Student: The site centres on an exposed aspartate in a helix of the target, a cytidine deaminase from Flavobacteriia.

The target sequence is: MKHIHIELETYDTLDTLSHADRALVEAALDRLGTGHAPYSQFHVSAACQSADGQVWIGTNQENASYPVGICAERVAISVANMQSSGQAITAMAIVYRDPSGRHQDPLAPCGMCRQALSEQSQRQHAPIRLLLANEKGATWVCADANALLPLSFSLKAL

The starting antibody Fv, numbered sequentially along each chain, is: VH: EVQLVESGGGLVQPGGSLRLSCAASGFNINDYYMHWVRQAPGKGLEWVASISTETGTTSYADSVKGRFTISADTSKNTAYLQMNSLRAEDTAVYYCARGYSNYAYSPGRLEYWGQGTLVTVSS VL: DIQMTQSPSSLSASVGDRVTITCRASQSIGYALAWYQQKPGKAPKLLIYSALLLRSGVPSRFSGSRSGTDFTLTISSLQPEDFATYYCQQYFDAPYTFGQGTKVEIK

Predicted starting complex, target first:
């Protein structure tokens, strides 16, 4: 039998995070609600930090044809890659608002976004630190986003 | 302890110039955005100018653009506001404020404020 | 420029009252909204940032809320030291504009 385990550090409030981690979560939170979510009212914001310290924001963009929509994480990765001059993404904070109140813990990325993070890590040859927070500042920290996609799909470049 | 101490205010004639200083202690200003905010007597708050001390990037309110210049000297841990072509409507208490960290996407959150210095523009 | 419309301009209240102050942004600012308290002759103090988050050391009777572009500061049980002027400020984009202020006075 093989065991795979995932380590998460948990923080009840932003005050207990390091300054850098707190700043990234706050950047994502400040932009929460600026996306397009008319069908679910479920808003997500992602802030990723490149190696030079710059921050790039993405927000979810829903579509009536759901496969056309793009999650906040994929928007942030795309913007960072287009504008960071080849800098690695070192960290990403993800925050959400669920108007129903059904979700109160931090929420992990969906499977498509976990795959996007895995591809970005492979592309840049470095892990991405992942900060998952709710709108009230409770935060889970994963040192390597790939831990959320065990046995991930990958292809070698030809 | 974070402290911001403004100086350089006073009475000046219309068309005149003043330079305000904001001496910071308890932190390095090169890690933060620095701002000036003013308050005319009996009136509300008006943001005036901001600087990223790391990059030197500045922004200004339209009411002061072209007349005021924000700057910083990180070796003296001091921010400045050079005010030229002063007008009666520039009469206010001028506050220095420390913004959020240089890593912030939205740096205009004003976490610490100085005591203010009064500028009076009157003939 | 993003306009911040704050209401009421003043209110009278007694110790123990629940006080609500509102602020409306002219466009989406996400959660990039701060609340400040200013007492006469003093500099403003940051109370709430990111619309909902209390600054360290701020009493829990203060709270913030957001509904779209409408923001609210609530004082659940007014104390003598809370009689002051309160300002909202958006910090989404420069120029970082303030509301007109709300003076909370003793009744």
């Amino acid at each position: 039998m093989k065991h795979i385990h995932i380590e998460l550090e948990t923080y009840d409030t932003l005050d207990t995070l390091s300054h850098a981690d707190r700043a990234l979560v706050e950047a994502a939170l400040d932009r929460l609600g600026t996306g397009h979510a008319p069908y679910s009212q479920f808003h997500v914001s992602a802030a990723c930090q490149s190696a030079d310290g710059q921050v790039w924001i993405g927000t979810n963009q829903e579509n009536a044809s759901y496969p056309v929509g793009i999650c906040a994480e994929r928007v942030a990765i795309s913007v960072a890659n287009m504008q960071s001059s080849g800098q690695a993404i070192t960290a990403m904070a993800i925050v959400y608002r669920d108007p129903s109140g059904r979700h109160q813990d931090p929420l992990a990325p969906c499977g498509m976004c976990r795959q996007a993070l895995s591809e970005q890590s492979q592309r840049q040859h470095a892990p991405i630190r992942l900060l998952l927070a709710n709108e009230k500042g409770a935060t889970w920290v994963c040192a390597d986003a790939n831990a959320l996609l065990p046995l991930s799909f990958s292809l070698k470049a030809l | 302890e974070v402290q911001l101490v403004e100086s350089g205010g006073g009475l000046v004639q219309p068309g005149g110039s003043l330079r305000l200083s904001c001496a910071a202690s308890g932190f390095n200003i090169n890690d933060y955005y620095m701002h000036w905010v003013r308050q005319a007597p009996g009136k509300g708050l008006e943001w005036v100018a901001s600087i990223s001390t790391e990059t030197g990037t500045t922004s200004y309110a339209d009411s002061v653009k072209g007349r005021f210049t924000i700057s910083a000297d990180t070796s003296k841990n001091t921010a400045y506001l050079q005010m030229n072509s002063l007008r009666a409507e520039d009469t206010a208490v001028y506050y220095c404020a420390r913004g959020y960290s240089n890593y912030a996407y939205s740096p205009g959150r004003l976490e610490y404020w100085g005591q203010g210095t009064l500028v009076t523009v009157s003939s | 420029d993003i306009q911040m419309t704050q209401s009421p301009s003043s209110l009278s209240a007694s110790v123990g009252d629940r006080v609500t102050i509102t602020c409306r942004a002219s466009q989406s600012i996400g959660y990039a909204l701060a609340w400040y308290q200013q007492k006469p002759g003093k500099a403003p103090k940051l109370l709430i940032y990111s619309a909902l988050l209390l600054r360290s050391g701020v009493p829990s009777r203060f709270s913030g809320s957001r509904s779209g572009t409408d923001f609210t500061l609530t004082i659940s049980s007014l104390q003598p030291e809370d009689f002051a002027t309160y300002y909202c400020q958006q910090y989404f984009d420069a120029p970082y504009t303030f509301g007109q202020g709300t003076k909370v006075e003793i009744k």

How does the antibody meet that aspartate?

Tutor: Target D30 hydrogen-bonds to light-chain S50 and Y91, and its backbone pairs with those of light-chain Y31 and A32. One helical turn away, target E26 forms a salt bridge with heavy-chain R109. All structures here are computer models, and every binding effect is predicted by assessing them, not measured.

Student: The first step combines heavy-chain Y to P at position 100 with light-chain D to N at position 93. What happens?

Tutor: Predicted binding is improved, and this pair becomes the incumbent. In CDR-H3, Y100 lies against target A23 and hydrogen-bonds to E26, whereas proline makes no lasting contact. In CDR-L3, N93 just grazes target R31. Heavy-chain Y103 gains packing on target H19 and A20, and heavy-chain Y105 on A27, while light-chain Y31 loses its bond to target E135. Proline may reshape the loop favorably, but neither mutation is tested alone.

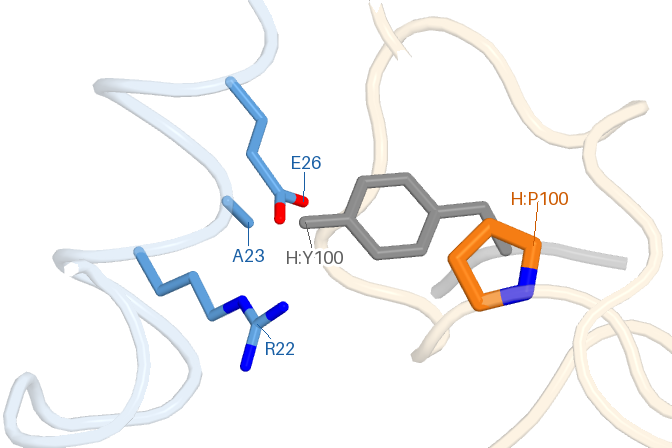
Heavy-chain Y to P at position 100 near target R22, A23 and E26, with the old side chain gray, the new one orange and target residues blue. Dashes in these pictures mark polar contacts in a single prediction; some don't hold up in repeat predictions, and the text doesn't count them.

Student: What about light-chain G to Y at position 30, in CDR-L1?

Tutor: Predicted affinity decreases sharply. The glycine lightly brushes target D30, L32 and T34, and with tyrosine no reliable complex emerges. A ring may not fit so close to the backbone pairing with target D30.

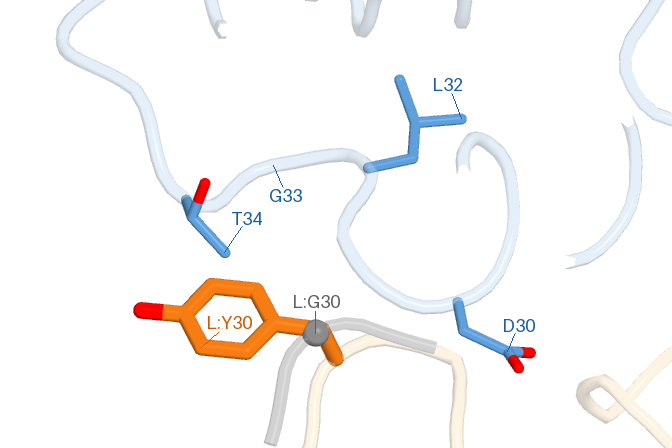
Light-chain G to Y at position 30, beside target D30, L32, G33 and T34.

Student: And heavy-chain Y to G at position 32 together with light-chain S to F at position 50?

Tutor: The pair is predicted to be very harmful, and the binding pose becomes uncertain. Y32, in CDR-H1, only skims target H19, while S50, in CDR-L2, hydrogen-bonds to target D30. Phenylalanine cannot make that bond, a plausible cause, though this step cannot separate the mutations.

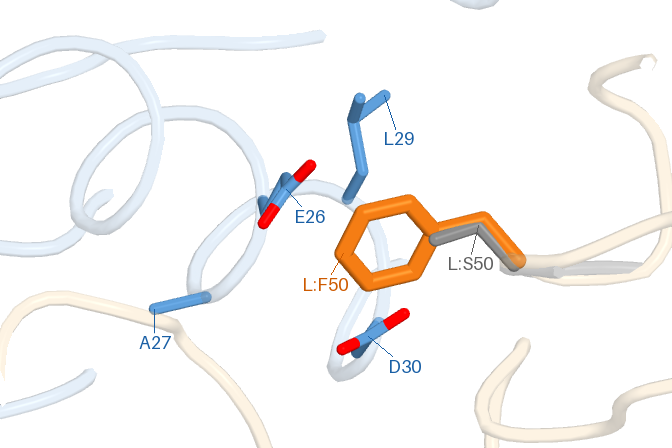
Light-chain S to F at position 50, overlaid on the earlier pose near target E26, A27, L29 and D30.

Student: How does light-chain L to R at position 53 fare?

Tutor: It is predicted to bind far more weakly. This CDR-L2 leucine rests against target K136, and the arginine variant has no dependable pose. Leucine probably suits the lysine's hydrocarbon stem, whereas arginine would bring like charges together.

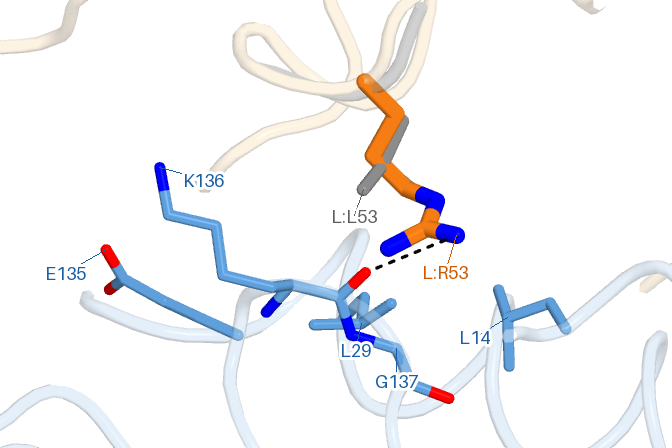
Light-chain L to R at position 53, among target L14, L29, E135, K136 and G137.

Student: What does light-chain Y to L at position 49, in the framework, do?

Tutor: Predicted binding is reduced. The tyrosine hydrogen-bonds to target R22 and packs against E26, while leucine hardly reaches E26. Heavy-chain R109 gains a salt bridge to target D30, but that apparently cannot make up for the lost ring and hydroxyl.

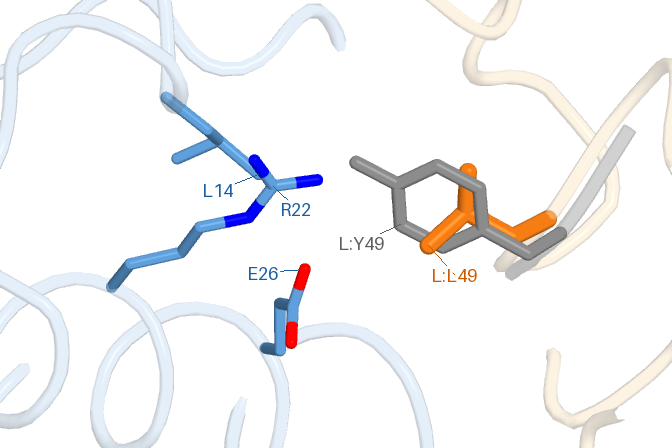
Light-chain Y to L at position 49, near target L14, R22 and E26.

Student: And heavy-chain Y to F at position 103, in CDR-H3?

Tutor: That is predicted to be harmless, with no clear gain, so the incumbent stays. Tyrosine lies against target H19 and A20, and phenylalanine keeps only A20. The hydroxyl seems dispensable.

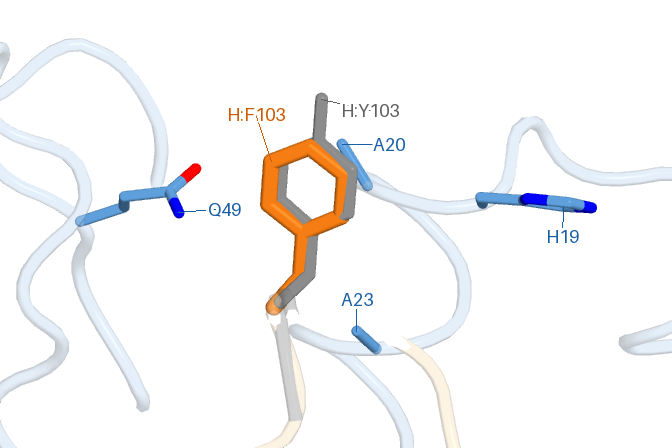
Heavy-chain Y to F at position 103, with target H19, A20, A23 and Q49.

Student: In the same loop, what about heavy-chain R to N at position 109?

Tutor: Predicted affinity decreases steeply. Arginine supplies the salt bridge to target E26, and with asparagine the complex cannot be placed confidently. A short, neutral amide presumably lacks the reach and charge this acidic surface needs.

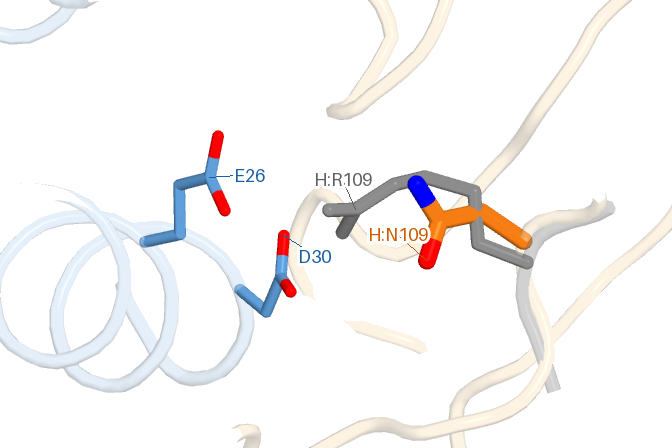
Heavy-chain R to N at position 109, near target E26 and D30.

Student: What follows from heavy-chain S to D at position 101?

Tutor: Predicted binding is essentially unchanged, and the mutation is not kept. The CDR-H3 serine grazes target H19, whereas aspartate hydrogen-bonds to it. Light-chain Y31 regains its bond to target E135, but heavy-chain Y103 loses its packing on H19, so the changes may cancel.

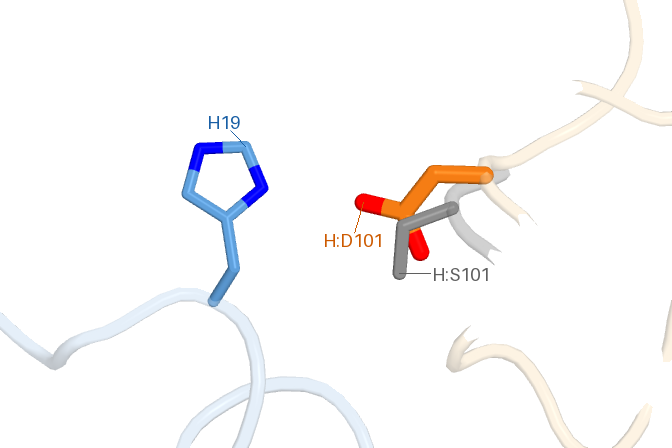
Heavy-chain S to D at position 101, beside target H19.

Student: And light-chain S to G at position 50?

Tutor: It is predicted to be very harmful. Glycine removes the hydroxyl that bonds to target D30, and no trustworthy pose remains. Since glycine adds no bulk, crowding is an unlikely explanation. The lost bond would fit both this result and the earlier one with phenylalanine.

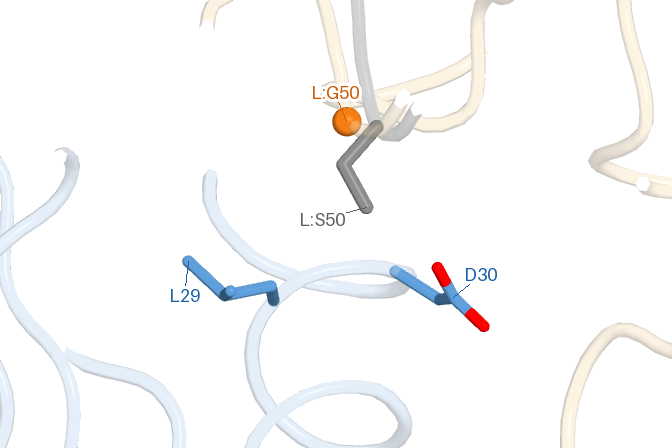
Light-chain S to G at position 50, near target L29 and D30.

Student: What if heavy-chain Y to V at position 103 accompanies light-chain G to L at position 30?

Tutor: That design is predicted to bind much more weakly. Valine keeps the packing on target H19 but not A20, and leucine presses against target R31 and T34. Heavy-chain Y32 gains a hydrogen bond to H19. However, light-chain A32 stops packing on target D30, and light-chain F92 loses its backbone bond to target R31. Leucine may wedge the light-chain loops away, though valine could share the blame.

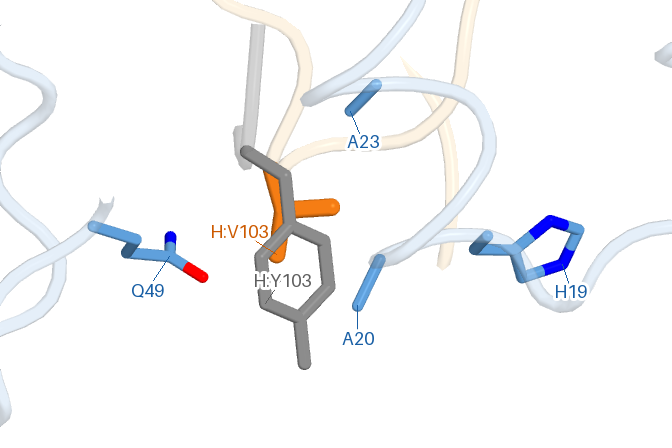
Heavy-chain Y to V at position 103, with target H19, A20, A23 and Q49.

Student: How about heavy-chain Y to F at position 32?

Tutor: Predicted binding is about unchanged, so tyrosine stays. Either ring merely brushes target H19, suggesting that the hydroxyl contributes little.

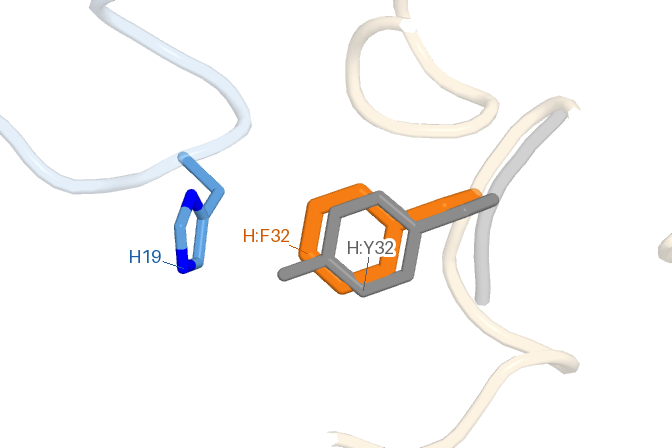
Heavy-chain Y to F at position 32, beside target H19.

Student: And heavy-chain Y to I at position 103?

Tutor: Predicted affinity increases, giving a new incumbent. Isoleucine retains the packing on target H19 and A20 and adds A23. Heavy-chain S101 now hydrogen-bonds to H19, and heavy-chain S106 to target D30. This branched side chain may fit the helix's small alanines better than a ring, letting the loop settle. Valine, tested only in a pair, offers no clean comparison.

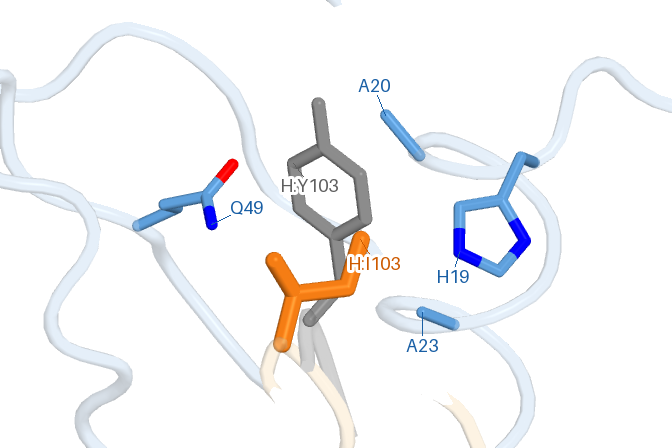
Heavy-chain Y to I at position 103, with target H19, A20, A23 and Q49.

Student: What happens with light-chain G to H at position 30?

Tutor: Predicted binding is greatly reduced. Glycine's light contacts with target D30, L32 and T34 give way to an uncertain pose. Every variant with a side chain here fares badly, suggesting either too little room or a backbone shape that needs glycine.

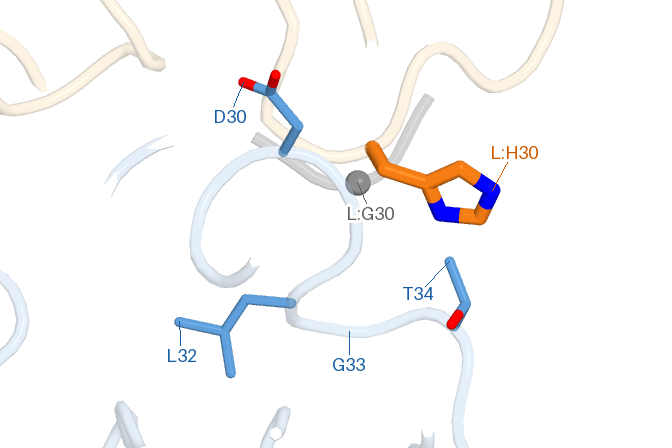
Light-chain G to H at position 30, beside target D30, L32, G33 and T34.

Student: And light-chain S to N at position 28, also in CDR-L1?

Tutor: It is predicted to be helpful and joins the incumbent. Serine only grazes target T34, while asparagine hydrogen-bonds to the backbone of target G33. The longer amide side chain probably supplies the necessary reach.

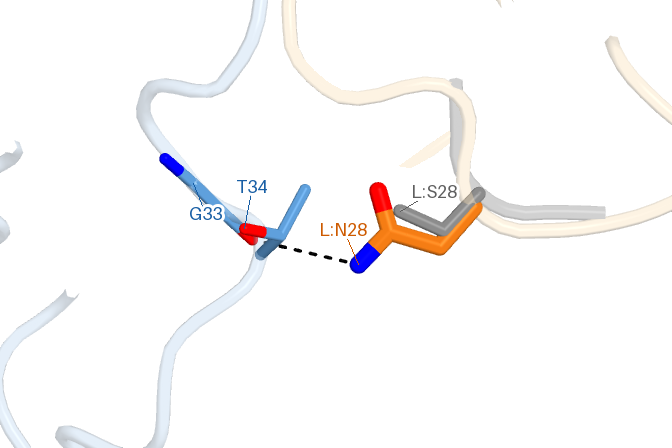
Light-chain S to N at position 28, near target G33 and T34.

Student: Which design is best overall?

Tutor: The one carrying heavy-chain P100 and I103 with light-chain N28 and N93. It is predicted to bind far more tightly than the start, with a confidently modelled interface.

Its sequence is: VH: EVQLVESGGGLVQPGGSLRLSCAASGFNINDYYMHWVRQAPGKGLEWVASISTETGTTSYADSVKGRFTISADTSKNTAYLQMNSLRAEDTAVYYCARGPSNIAYSPGRLEYWGQGTLVTVSS VL: DIQMTQSPSSLSASVGDRVTITCRASQNIGYALAWYQQKPGKAPKLLIYSALLLRSGVPSRFSGSRSGTDFTLTISSLQPEDFATYYCQQYFNAPYTFGQGTKVEIK

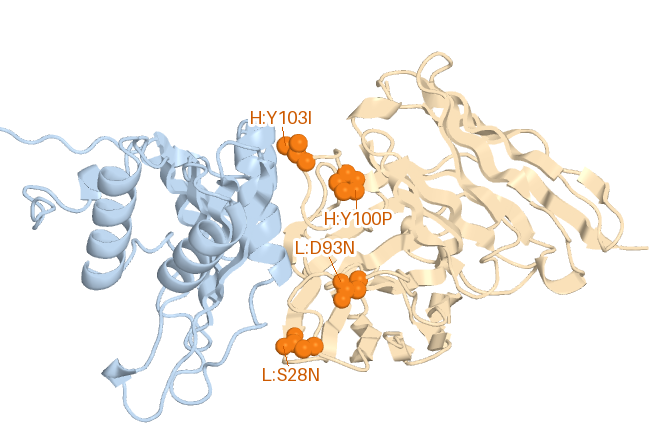
The whole final complex, with the target pale blue, the binder pale orange and side chains that differ from the start as orange spheres.

Student: So what does this target want from a binder?

Tutor: The predictions favor hydroxyls around target D30, from light-chain S50 and Y91 and heavy-chain S106, alongside backbone pairing with light-chain Y31 and A32. Target E26 and R22 call for a long positive side chain at heavy-chain 109 and tyrosine at light-chain 49.

Around these polar contacts, they favor isoleucine at heavy-chain 103 against target H19 and A23, leucine at light-chain 53 against target K136, and asparagine at light-chain 28 reaching the G33 backbone. Heavy-chain Y105 and light-chain F92 provide aromatic packing on target R31, though neither is varied.

They argue against replacing glycine at light-chain 30 with anything bulky, placing positive charge beside target K136, or giving up light-chain S50, light-chain Y49 or heavy-chain R109.